Biochemist: Which surface of the target, a bacterial PUA domain-containing protein, does this 85-residue minibinder cover?

The target is: LKTKGSMMIDTGAVAALHLGKSLLSVGVTGIEGDFHKGDAICILNTDKHEIARGLTNYAASDAKKIMGHKSSAFENILGYGGCAEMIHRDDLVLHAGKKS

The starting binder is: NNPWQPASPPLEELLVEFFQGLADTAELPDGRLFSFIRRKERRNFAYLLIRNEKTGKYYLIRFDDKTGEFLIKETTLKEAEKVFQ

Predicted starting complex, target first:
Amino acid sequence: LKTKGSMMIDTGAVAALHLGKSLLSVGVTGIEGDFHKGDAICILNTDKHEIARGLTNYAASDAKKIMGHKSSAFENILGYGGCAEMIHRDDLVLHAGKKS
Amino acid sequence: NNPWQPASPPLEELLVEFFQGLADTAELPDGRLFSFIRRKERRNFAYLLIRNEKTGKYYLIRFDDKTGEFLIKETTLKEAEKVFQ
């Protein structure tokens, strides 16, 4: 599956992904690439190692505006209401580790 | 001797809330109330310092981002300072 960009995430988000949770924008620390809703995205840890891939709920421009913010702020930031999750857990694949 | 112990699954859920900055206090189903004190990343580990608000005891958490393992041990503020300096 070809990816259109990447998101760097903090360790709190890494911990959430290991528990099978969705990626929240509050844990996103970097955005690269030009992508649209539904595109596949590489998810990088703080060492820039790819730990997961997923389908983004937000285009790159909107993702950059909301990164680091809680979903309660999205309407004020974007001017519209959208998904609470940056990438929903059902659209996210964590790369192999001992926990799975 | 004060070895690291695995965190229970309900505690792991609470710890993720603290790691993500989504809460400053949280309660486990068994009624234990914890508050977030500090967080720090060191190489491939992330650390939390939390306090049980009913006992006043402090706990150090270590998360390994390669294995997904949460470890916990009781600590003091003075001992935890060595991690967070």

Structural biologist: It covers the target's helix from Thr11 to Leu19, with its nonpolar Val14, Ala15 and Ala16, and nearby loops carrying Asp10, Lys21 and Asp47. All structures and binding outcomes here are computed predictions, not measurements. Each design mutates the best binder so far, the template, and is compared with it.

Biochemist: How do E12D and E13L affect affinity?

Structural biologist: Binder Glu12 rests against target Leu19, and binder Glu13 forms a salt bridge with target Lys21. Predicted affinity decreases. No reliable pose emerges; losing the charge pair may contribute.

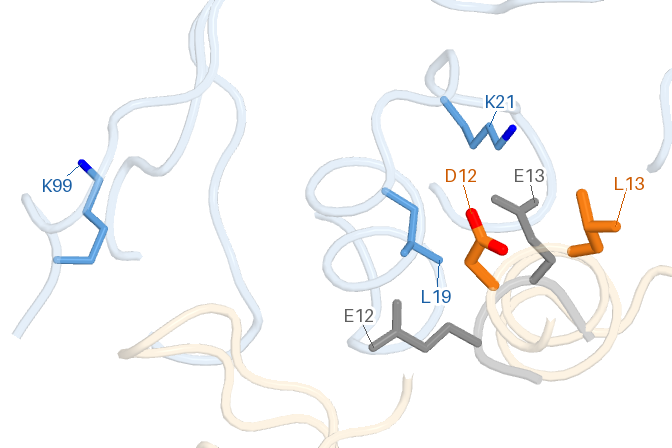
E12D and E13L near target Leu19, Lys21 and Lys99, with old side chains gray, new ones orange and target residues blue. Here and below, any dashes link polar atoms that lie close in one sampled model; the text goes by what most predictions agree on, which may be fewer bonds.

Biochemist: Do E13D and L22I favour or disfavour complex formation?

Structural biologist: Binder Glu13 pairs with target Lys21, while binder Leu22 grazes target Leu24, Val26 and Lys70. Formation is predicted to be disfavoured. The placement is uncertain, but aspartate may be too short for the bridge.

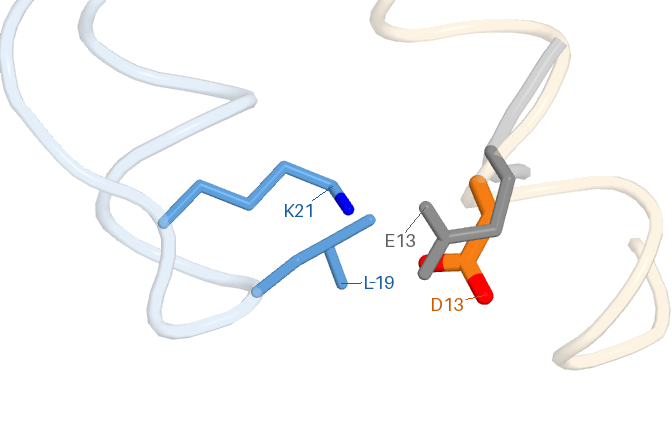
E13D beside target Leu19 and Lys21.

Biochemist: What is the net effect of E12Q with L22K?

Structural biologist: Binder Glu12 meets target Leu19, and the binder's loop residue Leu22 skims target Leu24, Val26 and Lys70. A net gain in binding is predicted, making this the template. The glutamine only brushes target Leu19 and the lysine target Leu24, but binder Phe19 gains target Ala15, and binder Gln20 moves from target Gly12 to Ala16 and Leu24. This repacking may help, though neither mutation is isolated.

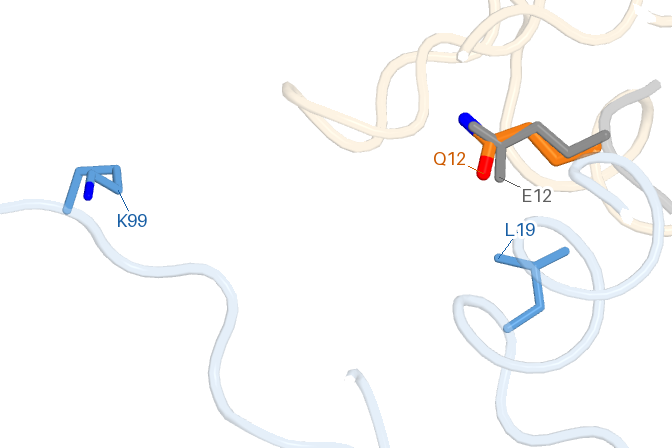
E12Q with target Leu19 and Lys99.

Biochemist: What do R43K and F45Y do to affinity?

Structural biologist: Binder Arg43 makes backbone hydrogen bonds with target Thr11 and Thr46, and binder Phe45 grazes that Thr11. Modelled affinity falls. The pose shifts, leaving the lysine just reaching target Asp47 and the tyrosine without a steady partner. The contacts do not single out a cause.

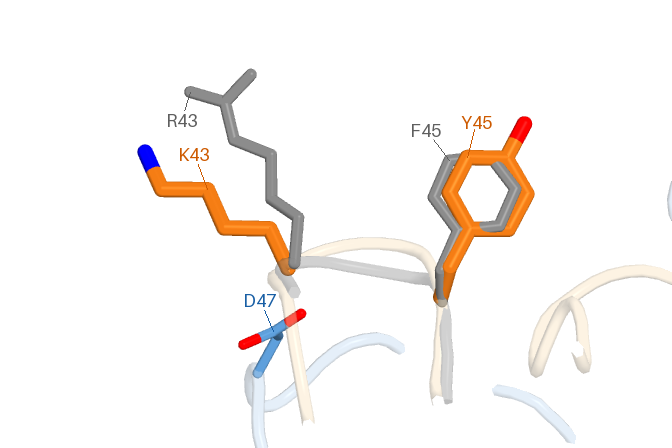
R43K and F45Y near target Asp47, with the old binder laid onto the new pose.

Biochemist: Is the complex favoured by Q20S and R43Y?

Structural biologist: Binder Gln20 lies against target Ala16 and Leu24 and hydrogen-bonds to the target's Ser22 backbone; binder Arg43 bonds to target Thr11 and Thr46. Predicted formation is about the same, so the template stays. In a shifted pose, serine brushes target Gly12 and tyrosine target Asp47. New packing, including binder Val16 against target Ala15, may offset the lost bonds.

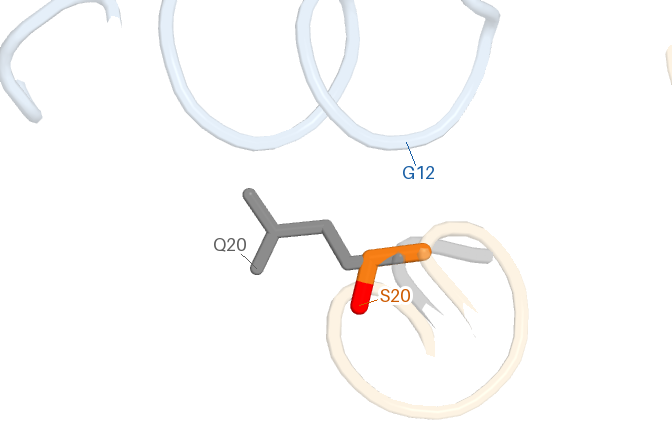
Q20S near target Gly12, with the old binder laid onto the new pose.

Biochemist: On balance, what do N44H and F63H do?

Structural biologist: Binder Asn44 hydrogen-bonds to target Asp47, while Phe63, on a binder strand, covers target Thr11, Val14, Ala15 and His18. A large net loss is predicted, with no dependable pose. Histidine is probably too polar for that mostly nonpolar patch, though either mutation could be responsible.

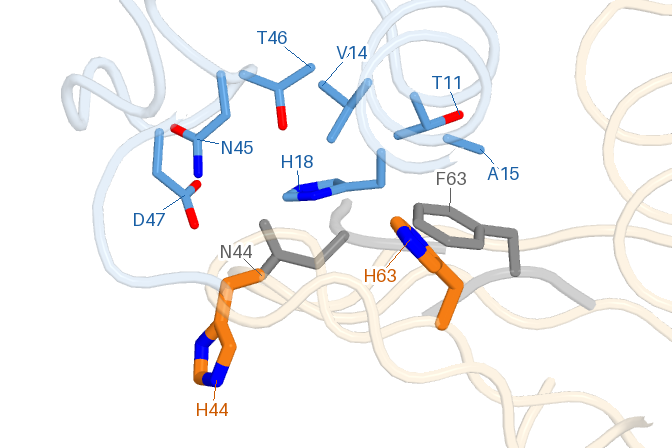
F63H and N44H with target Thr11, Val14, Ala15, His18 and Asp47.

Biochemist: How does affinity respond to Q12D and F70Y?

Structural biologist: Binder Gln12 grazes target Leu19, and the binder's strand residue Phe70 sits against target Ala15 and Leu19. Computed affinity drops sharply. The arrangement is unresolved, but a hydroxyl and a short acid may suit these hydrophobic partners poorly.

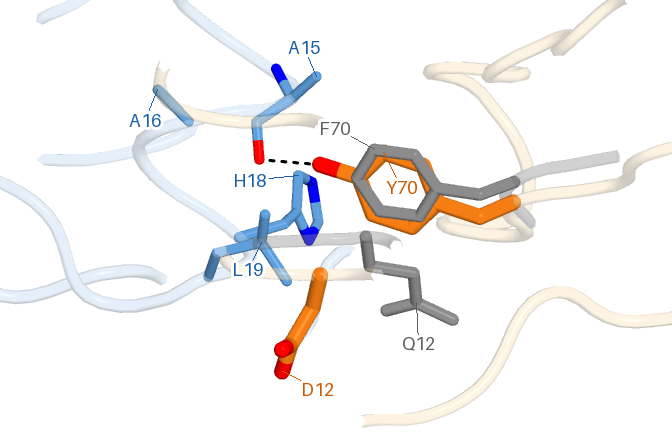
F70Y and Q12D with target Ala15, Ala16, His18 and Leu19.

Biochemist: Do Q12W and E13Q favour association?

Structural biologist: Binder Gln12 lightly contacts target Leu19, beside the bridge from binder Glu13 to target Lys21. Association is strongly disfavoured in the prediction, which finds no settled pose. Added bulk and lost charge are both plausible causes.

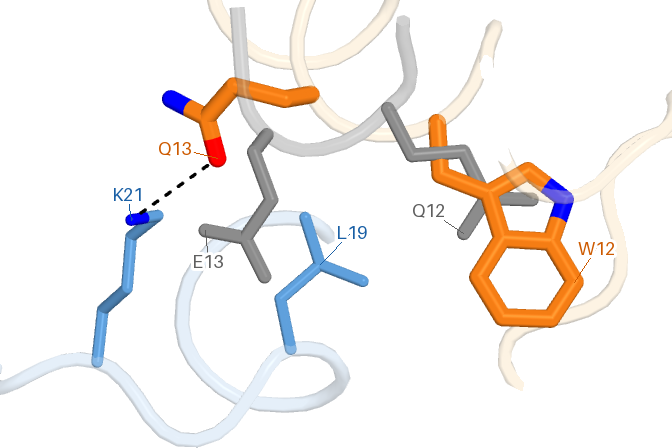
E13Q and Q12W beside target Leu19 and Lys21.

Biochemist: What is the net result of V16M and D65I?

Structural biologist: Val16, on the binder's helix, nestles against target Ala16, Leu19 and Lys21; binder Asp65 hydrogen-bonds to target Asn45. Predicted binding suffers a large loss, and placement is unreliable. Methionine may crowd the helix contact, while isoleucine's side chain cannot hydrogen-bond.

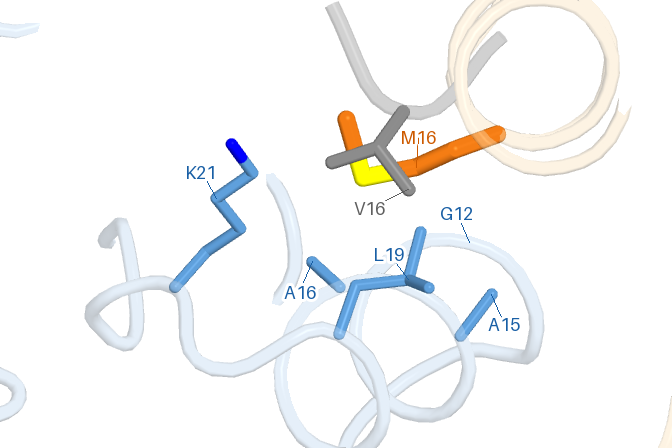
V16M among target Ala15, Ala16, Leu19 and Lys21.

Biochemist: Evaluate V16F with Q20N for affinity.

Structural biologist: Binder Val16 and Gln20 share target Ala16, with the glutamine also reaching target Ser22 and Leu24. Expected affinity decreases greatly, without a trustworthy pose. Phenylalanine may be too bulky; shortening binder position 20 is a weaker explanation, since the serine design is tolerated.

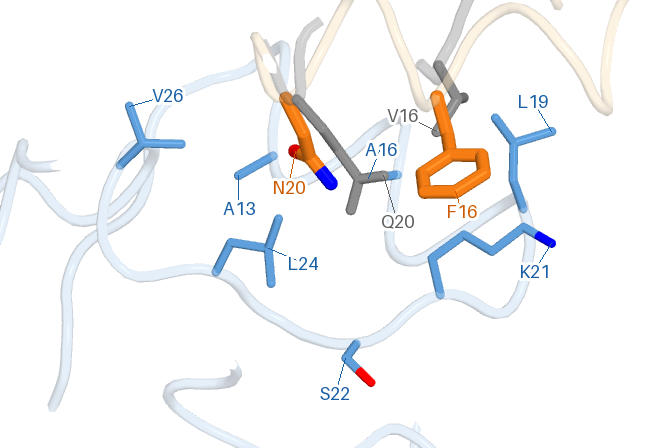
Q20N and V16F with target Ala16, Leu19, Lys21, Ser22 and Leu24.

Biochemist: Is formation favoured or disfavoured by E13D and Q20E?

Structural biologist: Binder Glu13 pairs with target Lys21, and binder Gln20 bonds to the target's Ser22 backbone. Formation is predicted to be heavily disfavoured. No clear docking emerges. Aspartate again shortens the reach, and glutamate may bring an unpaired charge near target Leu24.

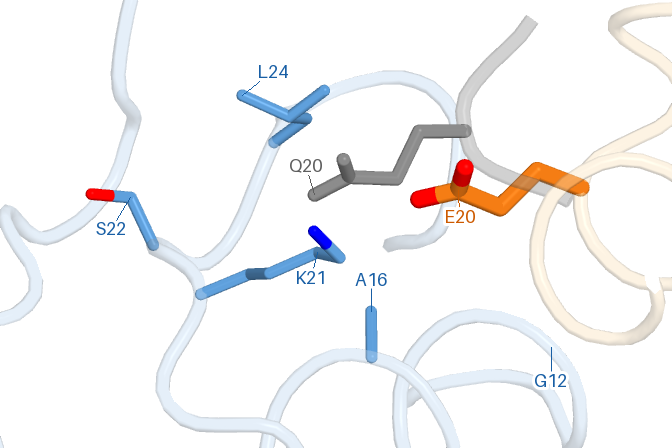
Q20E with target Ala16, Lys21, Ser22 and Leu24.

Biochemist: Where do R39E and F63N leave binding overall?

Structural biologist: Binder Arg39 forms a salt bridge with target Asp10, and binder Phe63 covers the target helix around Val14. The model gives a large net loss and no firm placement. Charge reversal probably repels the aspartate, while asparagine gives up the ring's broad surface.

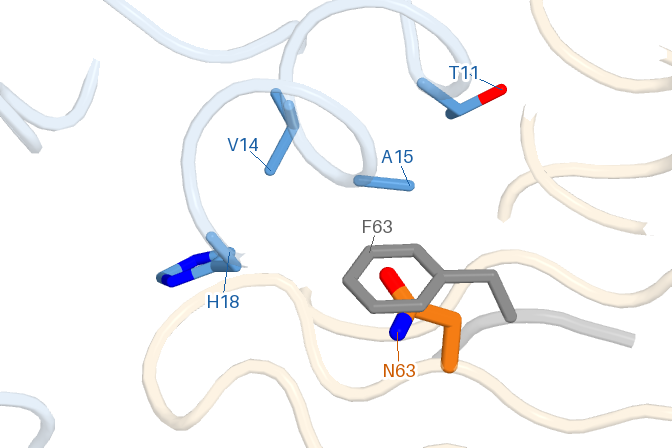
F63N facing target Thr11, Val14, Ala15 and His18.

Biochemist: Do K22R and E41Q change affinity?

Structural biologist: Binder Lys22 brushes target Leu24. Binder Glu41 hydrogen-bonds to the side chain and backbone of target Thr11, close to the like-charged target Asp10. No discernible effect is predicted, so the template stays. Arginine remains peripheral, and glutamine keeps those bonds without the repulsion. Binder Asn44 loses its bond to target Asp47, perhaps cancelling any benefit.

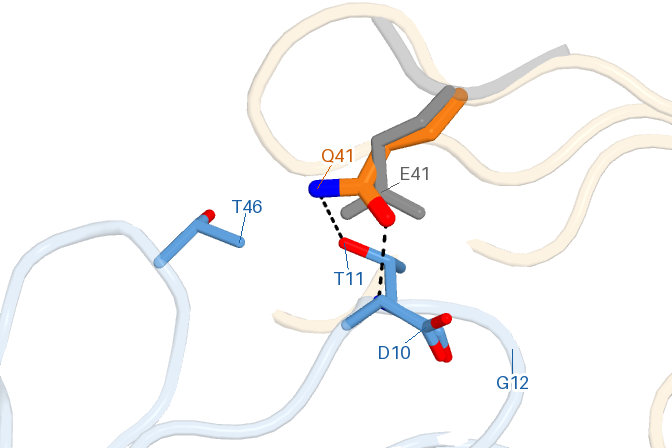
E41Q with target Asp10, Thr11, Gly12 and Thr46.

Biochemist: Would N44R with F70I favour the complex?

Structural biologist: Binder Asn44 bonds to target Asp47, and binder Phe70 covers target Ala15 and Leu19. The modelled complex is strongly disfavoured and its geometry doubtful. Isoleucine may not fill the ring's space, and arginine may be too long for the loop contact.

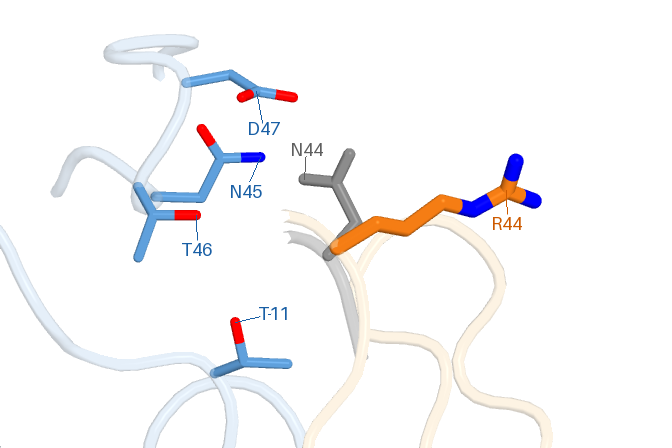
N44R near target Asn45, Thr46 and Asp47, with the variant laid onto the earlier design's pose.

Biochemist: What net effect follows from F19W and F45Y?

Structural biologist: Phe19, on the binder's helix, lies over target Gly12 and Ala15; binder Phe45 skims target Thr11. A large net gain is predicted, and this becomes the template. Tryptophan still covers target Gly12 and adds a hydrogen bond to target Asp10, while tyrosine stays marginal. The indole NH, which phenylalanine lacks, is a plausible reason, although no design tests it alone.

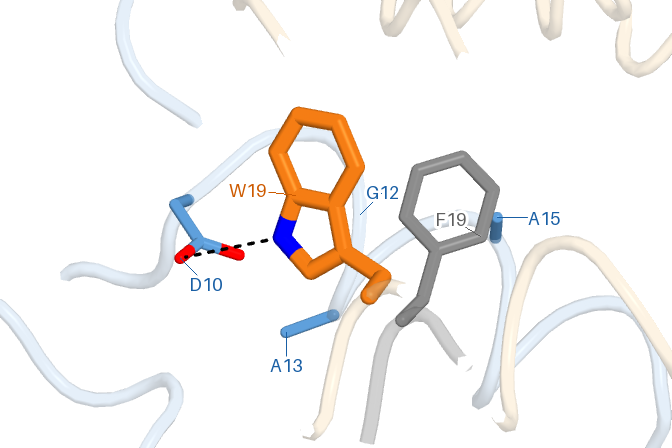
F19W with target Asp10, Gly12, Ala13 and Ala15.

Biochemist: What happens to affinity with A46P and F63L?

Structural biologist: Binder Ala46 and Phe63 both touch target Thr11, with the ring extending to target His18. Predicted affinity falls steeply, leaving no credible pose. Proline may distort its strand, and leucine, though hydrophobic, may cover too little.

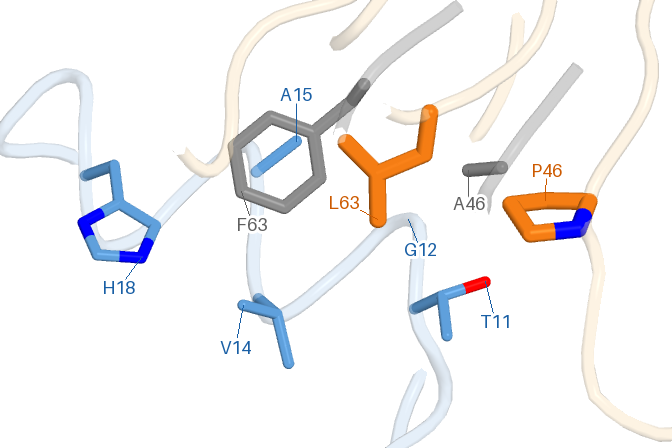
F63L and A46P with target Thr11, Val14, Ala15 and His18.

Biochemist: Do A46E and K66Q favour or disfavour formation?

Structural biologist: Binder Ala46 abuts target Thr11, whereas binder Lys66 has no consistent partner. Computed formation is greatly disfavoured, and the pose is undetermined. Glutamate may not fit the alanine's small space.

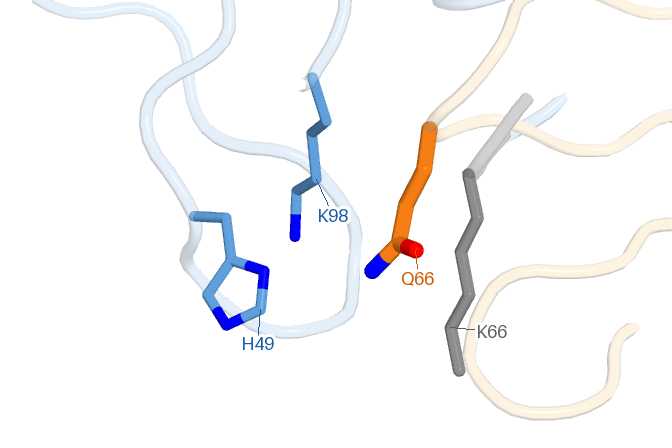
K66Q with target His49 and Lys98.

Biochemist: What is the net change with Q12E and F70W?

Structural biologist: Binder Gln12 and Phe70 both lean on target Leu19 in this template, and the ring also meets target Ala15. A large net loss is predicted. Glutamate retains the leucine contact, but tryptophan keeps only the alanine, and binder Gly21 loses a backbone hydrogen bond to target Lys70. The larger ring may fit poorly, though the restored charge could also matter.

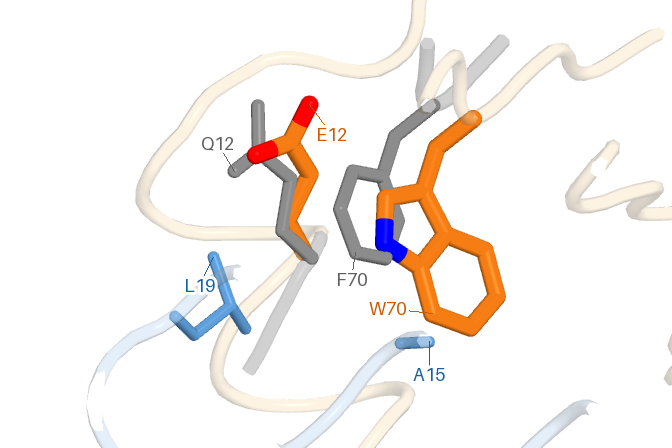
F70W and Q12E beside target Ala15 and Leu19.

Biochemist: How is affinity affected by E41Q and G68L?

Structural biologist: Binder Glu41 bonds to target Thr11 beside target Asp10, and binder Gly68 scarcely reaches target His18 and Lys99. Predicted affinity increases, giving a new template. Glutamine bonds to target Thr11 and Thr46, leucine settles against target His18, and binder Arg39 regains its bridge to target Asp10. Since E41Q with K22R changes little, the leucine may matter, but the templates differ.

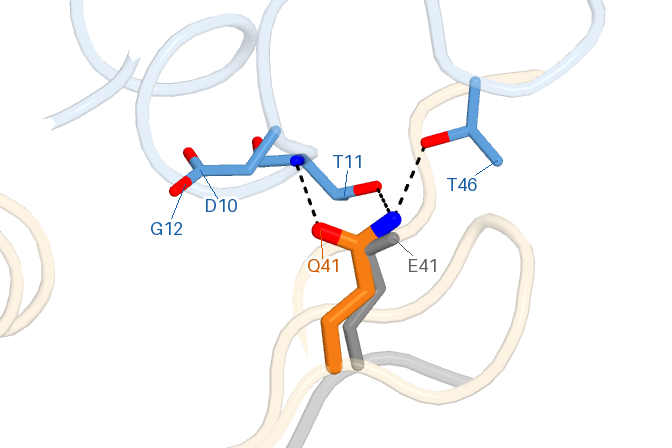
E41Q among target Asp10, Thr11, Gly12 and Thr46.

Biochemist: Which design is best overall?

Structural biologist: The one carrying E12Q, F19W, L22K, E41Q, F45Y and G68L. It is predicted to bind far better than the start, with a confidently modelled interface.

Its sequence is: NNPWQPASPPLQELLVEFWQGKADTAELPDGRLFSFIRRKQRRNYAYLLIRNEKTGKYYLIRFDDKTLEFLIKETTLKEAEKVFQ

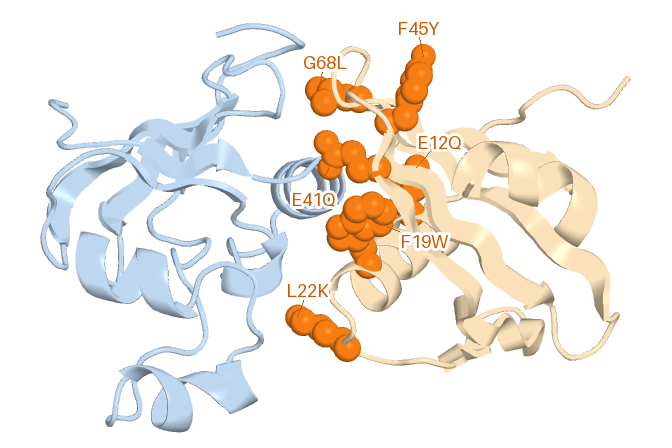
The final complex, with the target pale blue, the binder pale orange and side chains that differ from the start as orange spheres.

Biochemist: What does this target want from a binder?

Structural biologist: The predictions favour closely fitted nonpolar cover for the target helix: compact Val16 and Ala46 on the binder, phenylalanines at 63 and 70, and leucine at 68. Around that core, they favour binder Trp19 and Arg39 engaging target Asp10, neutral binder Gln41 bonding to target Thr11, and binder Glu13 reaching target Lys21.

The mutations come in pairs, so individual preferences are inferred. Still, the predictions argue against enlarging binder position 16, putting proline or glutamate at 46, replacing the phenylalanine at 63 or 70, shortening or neutralising 13, and reversing the charge at 39.